# Mutating a minibinder against a Lactobacillales acetyltransferase

The target is an acetyltransferase from Lactobacillales.

Target sequence: MIKKISQMTHTQLDRLMVIWLNSNSDAHEFIGQDYWKSHEVEVRAALPNAEIYVYETEDEILGFIGLIDNYIAGLFVDKAYRGLGIGRQLLAEAKKEKDDLQLQVFVKNTQAVTFYQSQDFAILTTQLDEKTNETELVMTWVKK

Starting binder sequence: DDDDEEALLDFFDALGMPRRDPRFRRLFRRYLRRYRAFRRLYRRLGRPPSEEEIEEFRRELEEEAEAAEDPQDRLYIKIIIVVLIAFLLL

Predicted starting complex, target first:
Amino acid sequence: MIKKISQMTHTQLDRLMVIWLNSNSDAHEFIGQDYWKSHEVEVRAALPNAEIYVYETEDEILGFIGLIDNYIAGLFVDKAYRGLGIGRQLLAEAKKEKDDLQLQVFVKNTQAVTFYQSQDFAILTTQLDEKTNETELVMTWVKK
Amino acid sequence: DDDDEEALLDFFDALGMPRRDPRFRRLFRRYLRRYRAFRRLYRRLGRPPSEEEIEEFRRELEEEAEAAEDPQDRLYIKIIIVVLIAFLLL
């Protein structure tokens, strides 16, 4: 069941932070977990002010998508529940709400690149992340 | 003393914002000036801003975002606002 969070509880925030850290650490081993941990405080401060949709079963959050206007700041699914269409369902919810979407992914995160291309996102441009020295793709989707 | 600029840029990197892009840099510098002025005001007052004062500041910044004609500028500005407000709450 997909649900929009209107007033984020501390329990919900704690769960989102676990998913966020684990997902980024798993997807970006080429960067390392310490990079993501170093931003935990800032992400925790920012999440309540973002537009958040969660996939929830039996009162457990299994994934979420975070939006700022039409920018996908992140799409994360608990590792144990990947491959079950949760990411696709969360992205479909964002597509219902927006006329276009923009995001960026590291080129080396090939699973994410393949996923977004399968979801009708196209590559718009590339950019260098100066802190990590890794290349990122800027990808866009436009509602037909 | 402490300038949040590098910490802000590091966090924008984590969000996928292109710190070298002239458009992003120009918009960030503009809103960074507003953020610094807001912080200086409350340092001079000797107290932190209230939640209402932070919300008023957010609203002022968002009015500028709505006035931007270029969609990419609007997007960058909205992201910058979310991050700056998050840093004020830290």

All structures and effects here are computed, not measured, with each outcome drawn from comparing predicted interfaces.

## A14G

Applied to the starting binder, A14G is predicted to be detrimental to binding. Ala14, in the binder's first helix, rests against target Tyr35 and His39 and hydrogen-bonds to Tyr35 through its backbone. Glycine keeps no stable contact. Losing the methyl group probably leaves this aromatic patch uncovered, and glycine also tends to loosen helices.

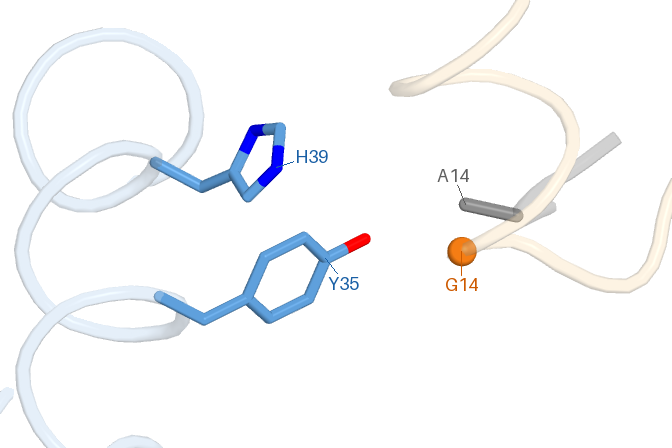
A14G beside target Tyr35 and His39, with the old side chain in gray, the new one in orange and target residues in blue. Here and below, any dashes link polar atoms that lie close in one sampled model; a bond that most other predictions lack is treated as absent in the text.

## G16E/R20N

G16E/R20N pushes predicted binding sharply downward. Both positions lie in a binder loop, where Gly16 makes a backbone hydrogen bond to target Gln127 and Arg20 forms a salt bridge with target Glu130. The variant cannot be placed reliably on the target. Crowding at position 16, the loss of arginine's charge, or both could be responsible.

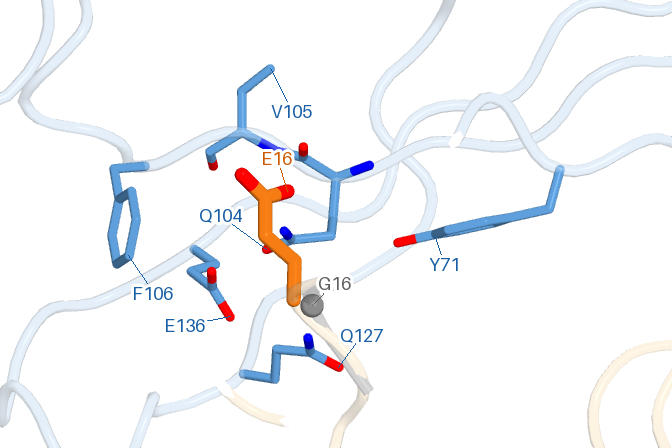
G16E laid onto the earlier design's pose, near target Tyr71, Gln104, Gln127 and Glu136.

## L75F

Modeled next is L75F, and it appears to impair binding severely. Leu75, in the binder's fourth helix, lies against target Tyr71 and Gln102. With phenylalanine, no dependable binding arrangement emerges. A plausible reading is that the rigid ring is too large for the space leucine fills.

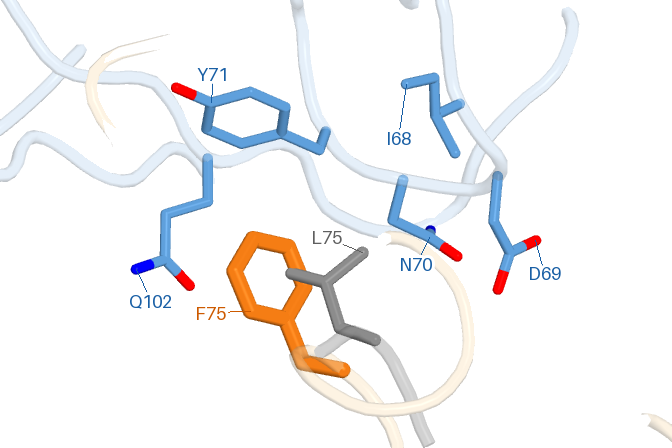
L75F with target Tyr71, Gln102 and their neighbors.

## E6F/D10P

With E6F/D10P, the binder is predicted to hold the target less firmly. In the first helix, Glu6 grazes target Lys131 and Asp10 forms a salt bridge with it. Phe6 finds no lasting partner, while Pro10 meets target His39 and makes a backbone hydrogen bond to Tyr35. These contacts may not repay the lost charge pairing or the strain proline puts on a helix.

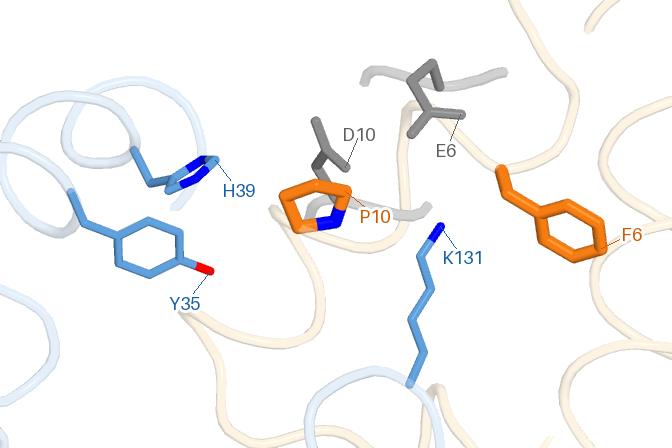
D10P and E6F with target Tyr35, His39 and Lys131.

## A86M

Where A86M is made, predicted affinity drops steeply. Ala86, on the binder's fourth helix, sits against target Ala45 and Ala46, and the methionine variant yields no trustworthy complex. Alanines facing one another let helices approach closely, so a long side chain probably disturbs that fit.

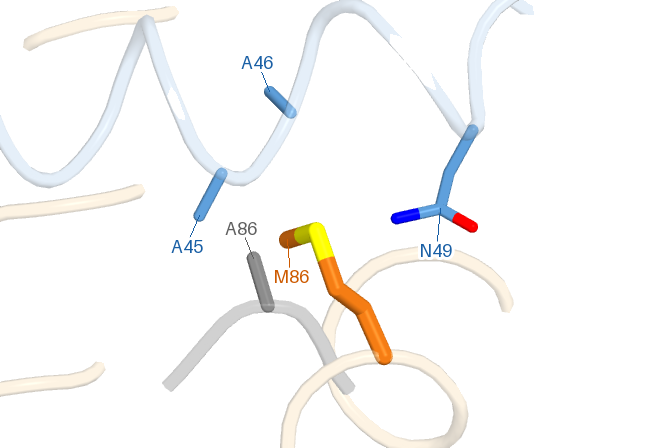
A86M opposite target Ala45, Ala46 and Asn49.

## A14V

Swapping in A14V is expected to give a stronger binder. Valine keeps alanine's contacts with target Tyr35 and His39, although the backbone hydrogen bond to Tyr35 disappears. Its two extra carbons likely cover the rings more fully, consistent with the loss seen for glycine. A14V is carried forward in the best design so far.

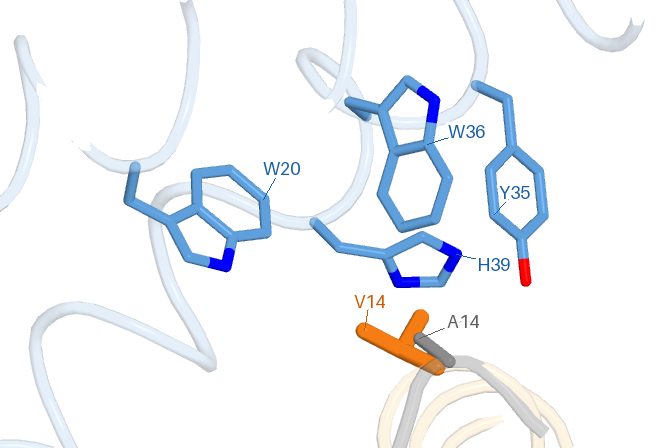
A14V among target Trp20, Tyr35, Trp36 and His39.

## R19Q/F87H

Applied to the best design so far, R19Q/F87H is predicted to harm binding. Arg19, in the binder's loop, lies against target Glu130, whereas Gln19 has no consistent partner. On the fourth helix, His87 touches target Glu42 just as Phe87 does. The cost could come from removing a positive charge beside an acidic loop or from using a smaller, more polar ring.

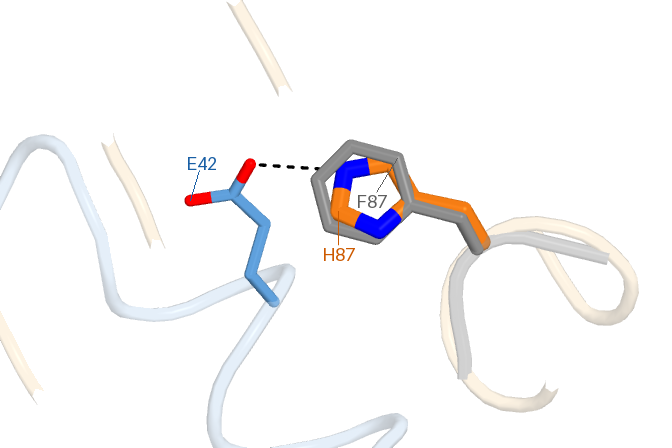
F87H against target Glu42.

## D13G

D13G moves predicted binding upward. Asp13, in the binder's first helix, touches target Lys131 but also sits near the negative charge of target Asp129. Glycine only brushes Tyr35 and Asp129, and binder Arg19 trades its contact with Glu130 for a salt bridge to Asp129. Relief of charge repulsion is the likely benefit. D13G joins A14V in the best design so far.

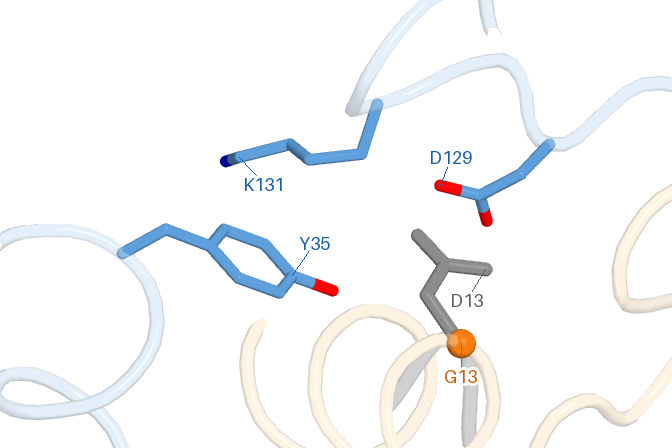
D13G near target Tyr35, Asp129 and Lys131.

## F11I

In the model, F11I appears to weaken binding greatly. Phe11, on the binder's first helix, now nestles against target Glu42, Val43 and Ala46. Isoleucine touches His39 and Glu42 instead, and binder Gln72 loses its hydrogen bond to target Gln102. The shorter side chain seems unable to reach the nonpolar surface of Val43 and Ala46.

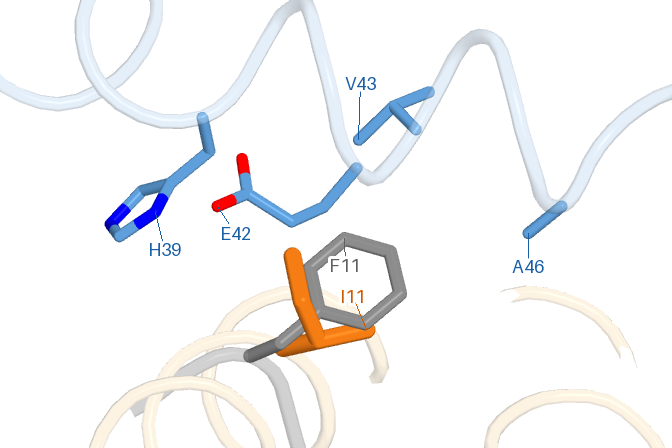
F11I with target His39, Glu42, Val43 and Ala46.

## F11H/A86M

With F11H/A86M, the modeled binder holds the target far less firmly. His11 hydrogen-bonds to target Glu42 but gives up Val43 and Ala46. Met86 still meets target Ala45 and Ala46, yet the binder shifts, and its Gly16 loses backbone hydrogen bonds to target Gln104 and Gln127. Both positions have already proved sensitive, so neither mutation can take the blame alone.

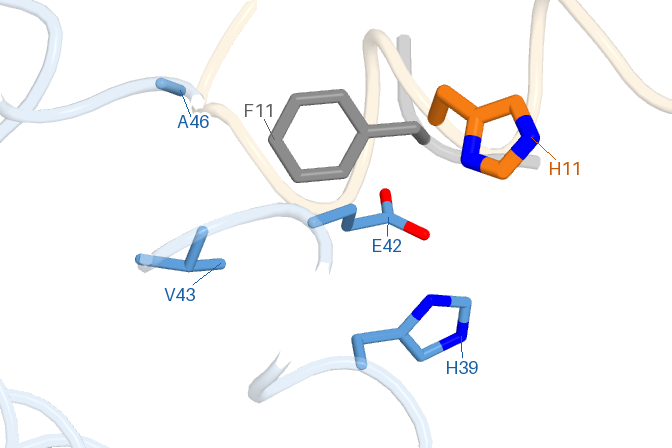
F11H with target His39, Glu42, Val43 and Ala46.

## V14H

Where V14H is made, computed affinity slips. Histidine keeps valine's contact with target His39 but exchanges Tyr35 for Trp36, and binder Arg19 loses its salt bridge to target Asp129. Extra size alone is evidently insufficient: this aromatic patch probably suits a branched hydrocarbon better than a polar ring.

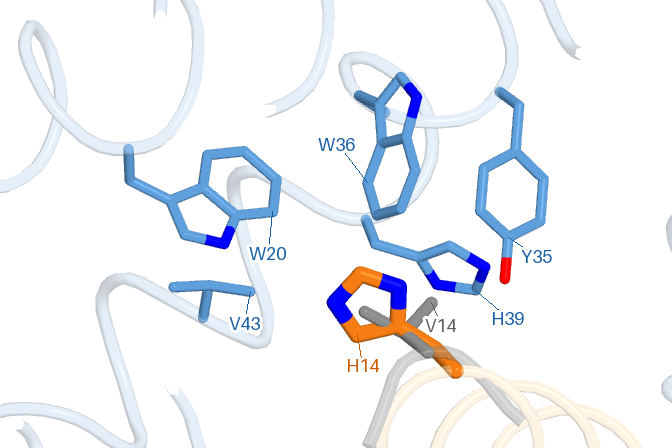
V14H among target Tyr35, Trp36, His39 and nearby residues.

## L75I/L89Q

Swapping in L75I/L89Q is predicted to strengthen binding. On the fourth helix, Leu75 at this stage touches target Asn70 and Tyr71, while Ile75 meets Tyr71 and Gln102. Leu89 only skims target Asn49, but glutamine's amide hydrogen-bonds to it. The salt bridge to target Asp69 also passes from binder Lys78 to Arg74.

Isoleucine changes shape without adding phenylalanine's bulk, and glutamine gives a polar residue a polar partner. Either could explain the gain, and both are carried into the best design so far.

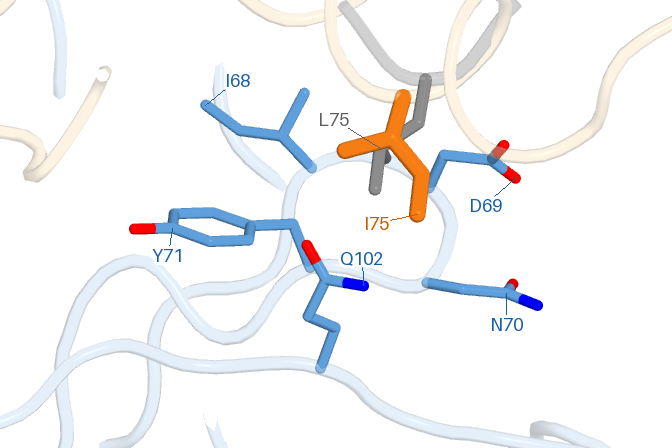
L75I with target Asn70, Tyr71, Gln102 and their neighbors.

## L15M/M17F

Applied to this design, L15M/M17F is predicted to be roughly neutral. Leu15, at the end of the binder's first helix, makes a backbone hydrogen bond to target Tyr71. Met15 loses that bond, which passes to binder Gly16, and lightly touches target Val43 and Ala73. In the loop, Met17 rests on target Tyr71, while Phe17 also reaches Ile68 and Ala73. The wider contact brings no net gain, and the pair is not kept.

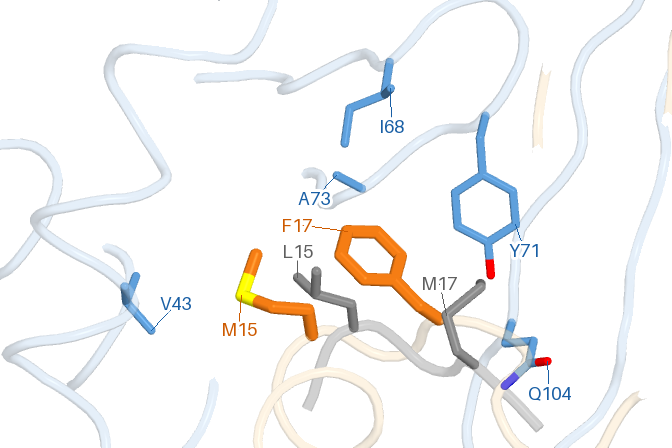
M17F and L15M with target Val43, Ile68, Tyr71 and Ala73.

## M17F

Alone, M17F pushes predicted binding downward. The ring again spreads from target Tyr71 to Ile68 and Ala73, but binder Ile75 loses touch with target Gln102. Phenylalanine may unsettle the neighboring helix where flexible methionine can adapt. The comparison with the previous variant suggests that L15M offsets this cost, though the contacts do not show how.

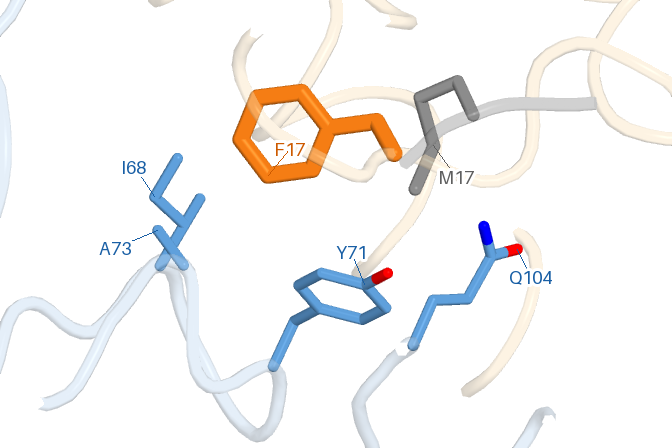
M17F with target Ile68, Tyr71, Ala73 and Gln104.

## F11I with Ile75 and Gln89 in place

Modeled on this later background, F11I appears to impair binding, though less severely than before. Isoleucine again contacts target His39 and Glu42 while abandoning Val43 and Ala46. The repeated loss supports the idea that phenylalanine's reach matters.

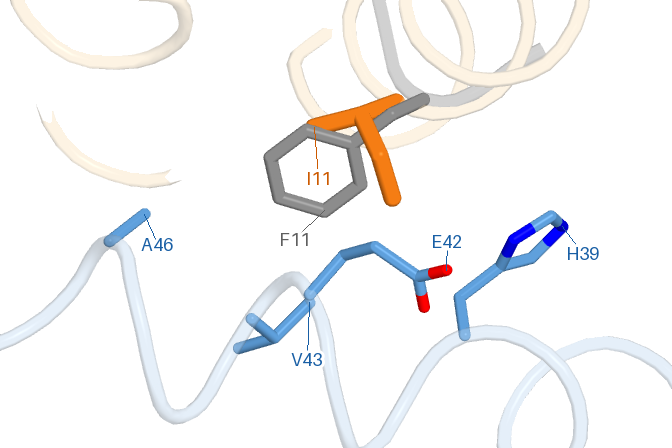
F11I in the later design, with target His39, Glu42, Val43 and Ala46.

## A7E/M17F

With A7E/M17F, the binder is expected to grip the target less firmly. Ala7, in the first helix, has no regular target contact, and glutamate brings a negative charge close to target Glu42. Phe17 again touches target Ile68, Tyr71 and Ala73 while binder Ile75 leaves Gln102. Repulsion is plausible, but M17F is unfavorable by itself, so the share due to A7E is unclear.

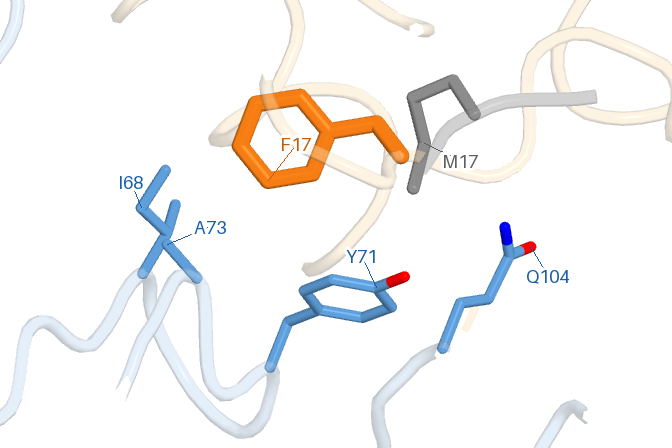
M17F, from the A7E/M17F variant, with target Ile68, Tyr71 and Ala73.

## M17R

Where M17R is made, predicted affinity falls a long way. Arginine leaves methionine's partner, target Tyr71, to form hydrogen bonds with target Gln104 and a salt bridge with Glu136. Binder Ile75 also loses both Tyr71 and Gln102. The new polar bonds probably cannot repay the lost nonpolar contact around Tyr71 and the cost of stripping water from charged groups.

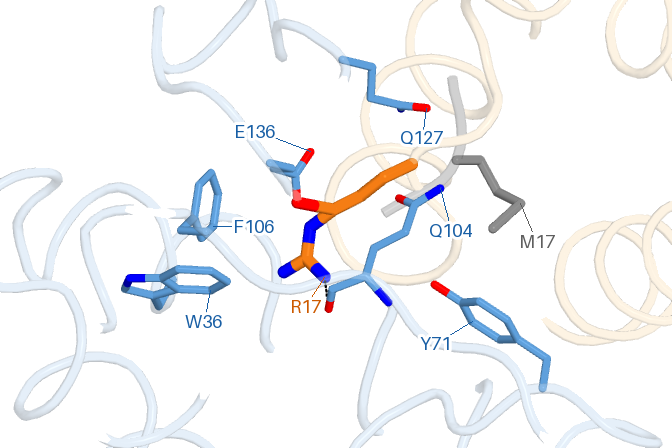
M17R with target Tyr71, Gln104, Glu136 and surrounding residues.

## I79W

Swapping in I79W is predicted to leave a much weaker binder. Ile79, in the fourth helix, fits against target Ile68 and Tyr71. Tryptophan keeps both and adds a hydrogen bond to the backbone of Ile68. However, binder Gln72 loses its hydrogen bond to target Gln102, and binder Arg74 its salt bridge to Asp69. The large ring likely nudges the helix out of place.

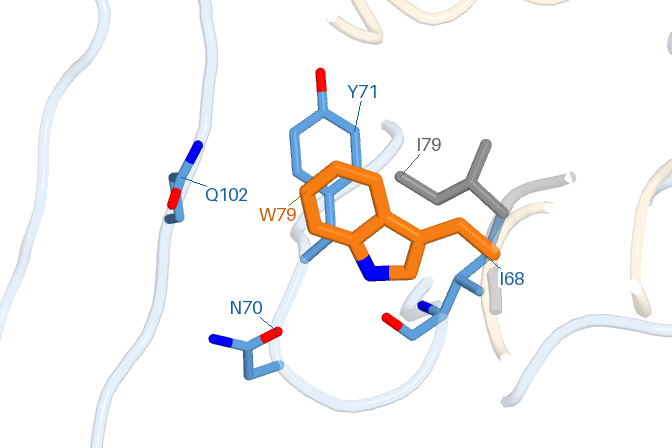
I79W with target Ile68, Asn70, Tyr71 and Gln102.

## V14I

Applied to the best design so far, V14I is predicted to leave binding about the same. Isoleucine keeps valine's contacts with target Tyr35 and His39 and extends to Trp36. The patch seems to accept either branched hydrocarbon, with little to gain from an extra carbon. Valine stays.

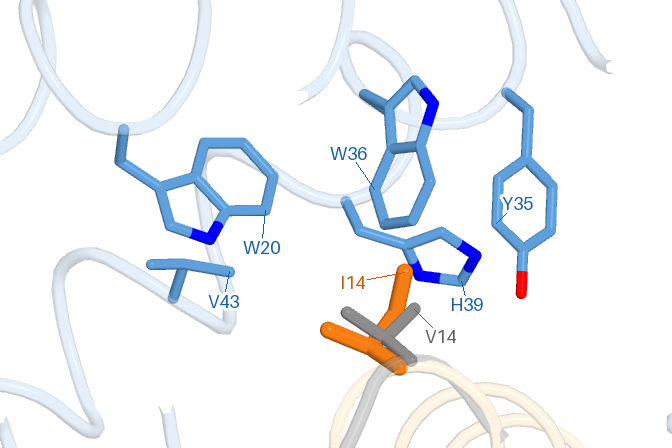
V14I among target Tyr35, Trp36, His39 and nearby residues.

## The final design

The best design overall carries D13G/A14V/L75I/L89Q. It is predicted to bind far better than the starting design, and its interface is modeled with confidence.

Final sequence: DDDDEEALLDFFGVLGMPRRDPRFRRLFRRYLRRYRAFRRLYRRLGRPPSEEEIEEFRRELEEEAEAAEDPQDRIYIKIIIVVLIAFLQL

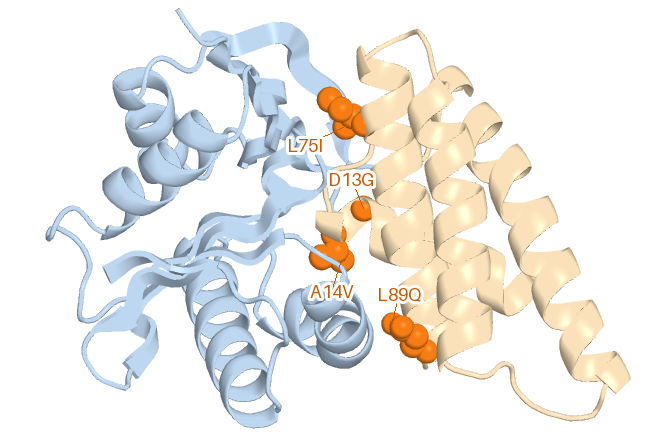
The whole final complex, with the target in pale blue, the binder in pale orange and the side chains that differ from the start as orange spheres.

## What this target wants from a binder

The predictions favor closely fitted nonpolar side chains at the heart of the interface. On the binder's first helix, that means phenylalanine at 11, reaching target Val43 and Ala46, and valine or isoleucine at 14, against Tyr35 and His39. Around target Tyr71, they favor flexible methionine at binder position 17 and medium-sized aliphatic residues at 75 and 79. Binder position 86 does best as alanine, facing target Ala45 and Ala46.

Polar partners surround these contacts. The favored design pairs binder Asp10 with target Lys131, Arg20 with Glu130, Gln72 with Gln102, Arg74 with Asp69 and Gln89 with Asn49, while the backbone of binder Gly16 bonds to target Gln104 and Gln127. Their individual contributions are less certain, since none was changed alone.

The predictions argue against a negative charge at binder position 13 near target Asp129, isoleucine at 11, glycine or histidine at 14, and arginine at 17. Extra bulk is disfavored at 75, 79 and 86, and at 17 when Leu15 is retained. Throughout, a new hydrogen bond or salt bridge is a poor predicted trade when it disrupts the fit around it.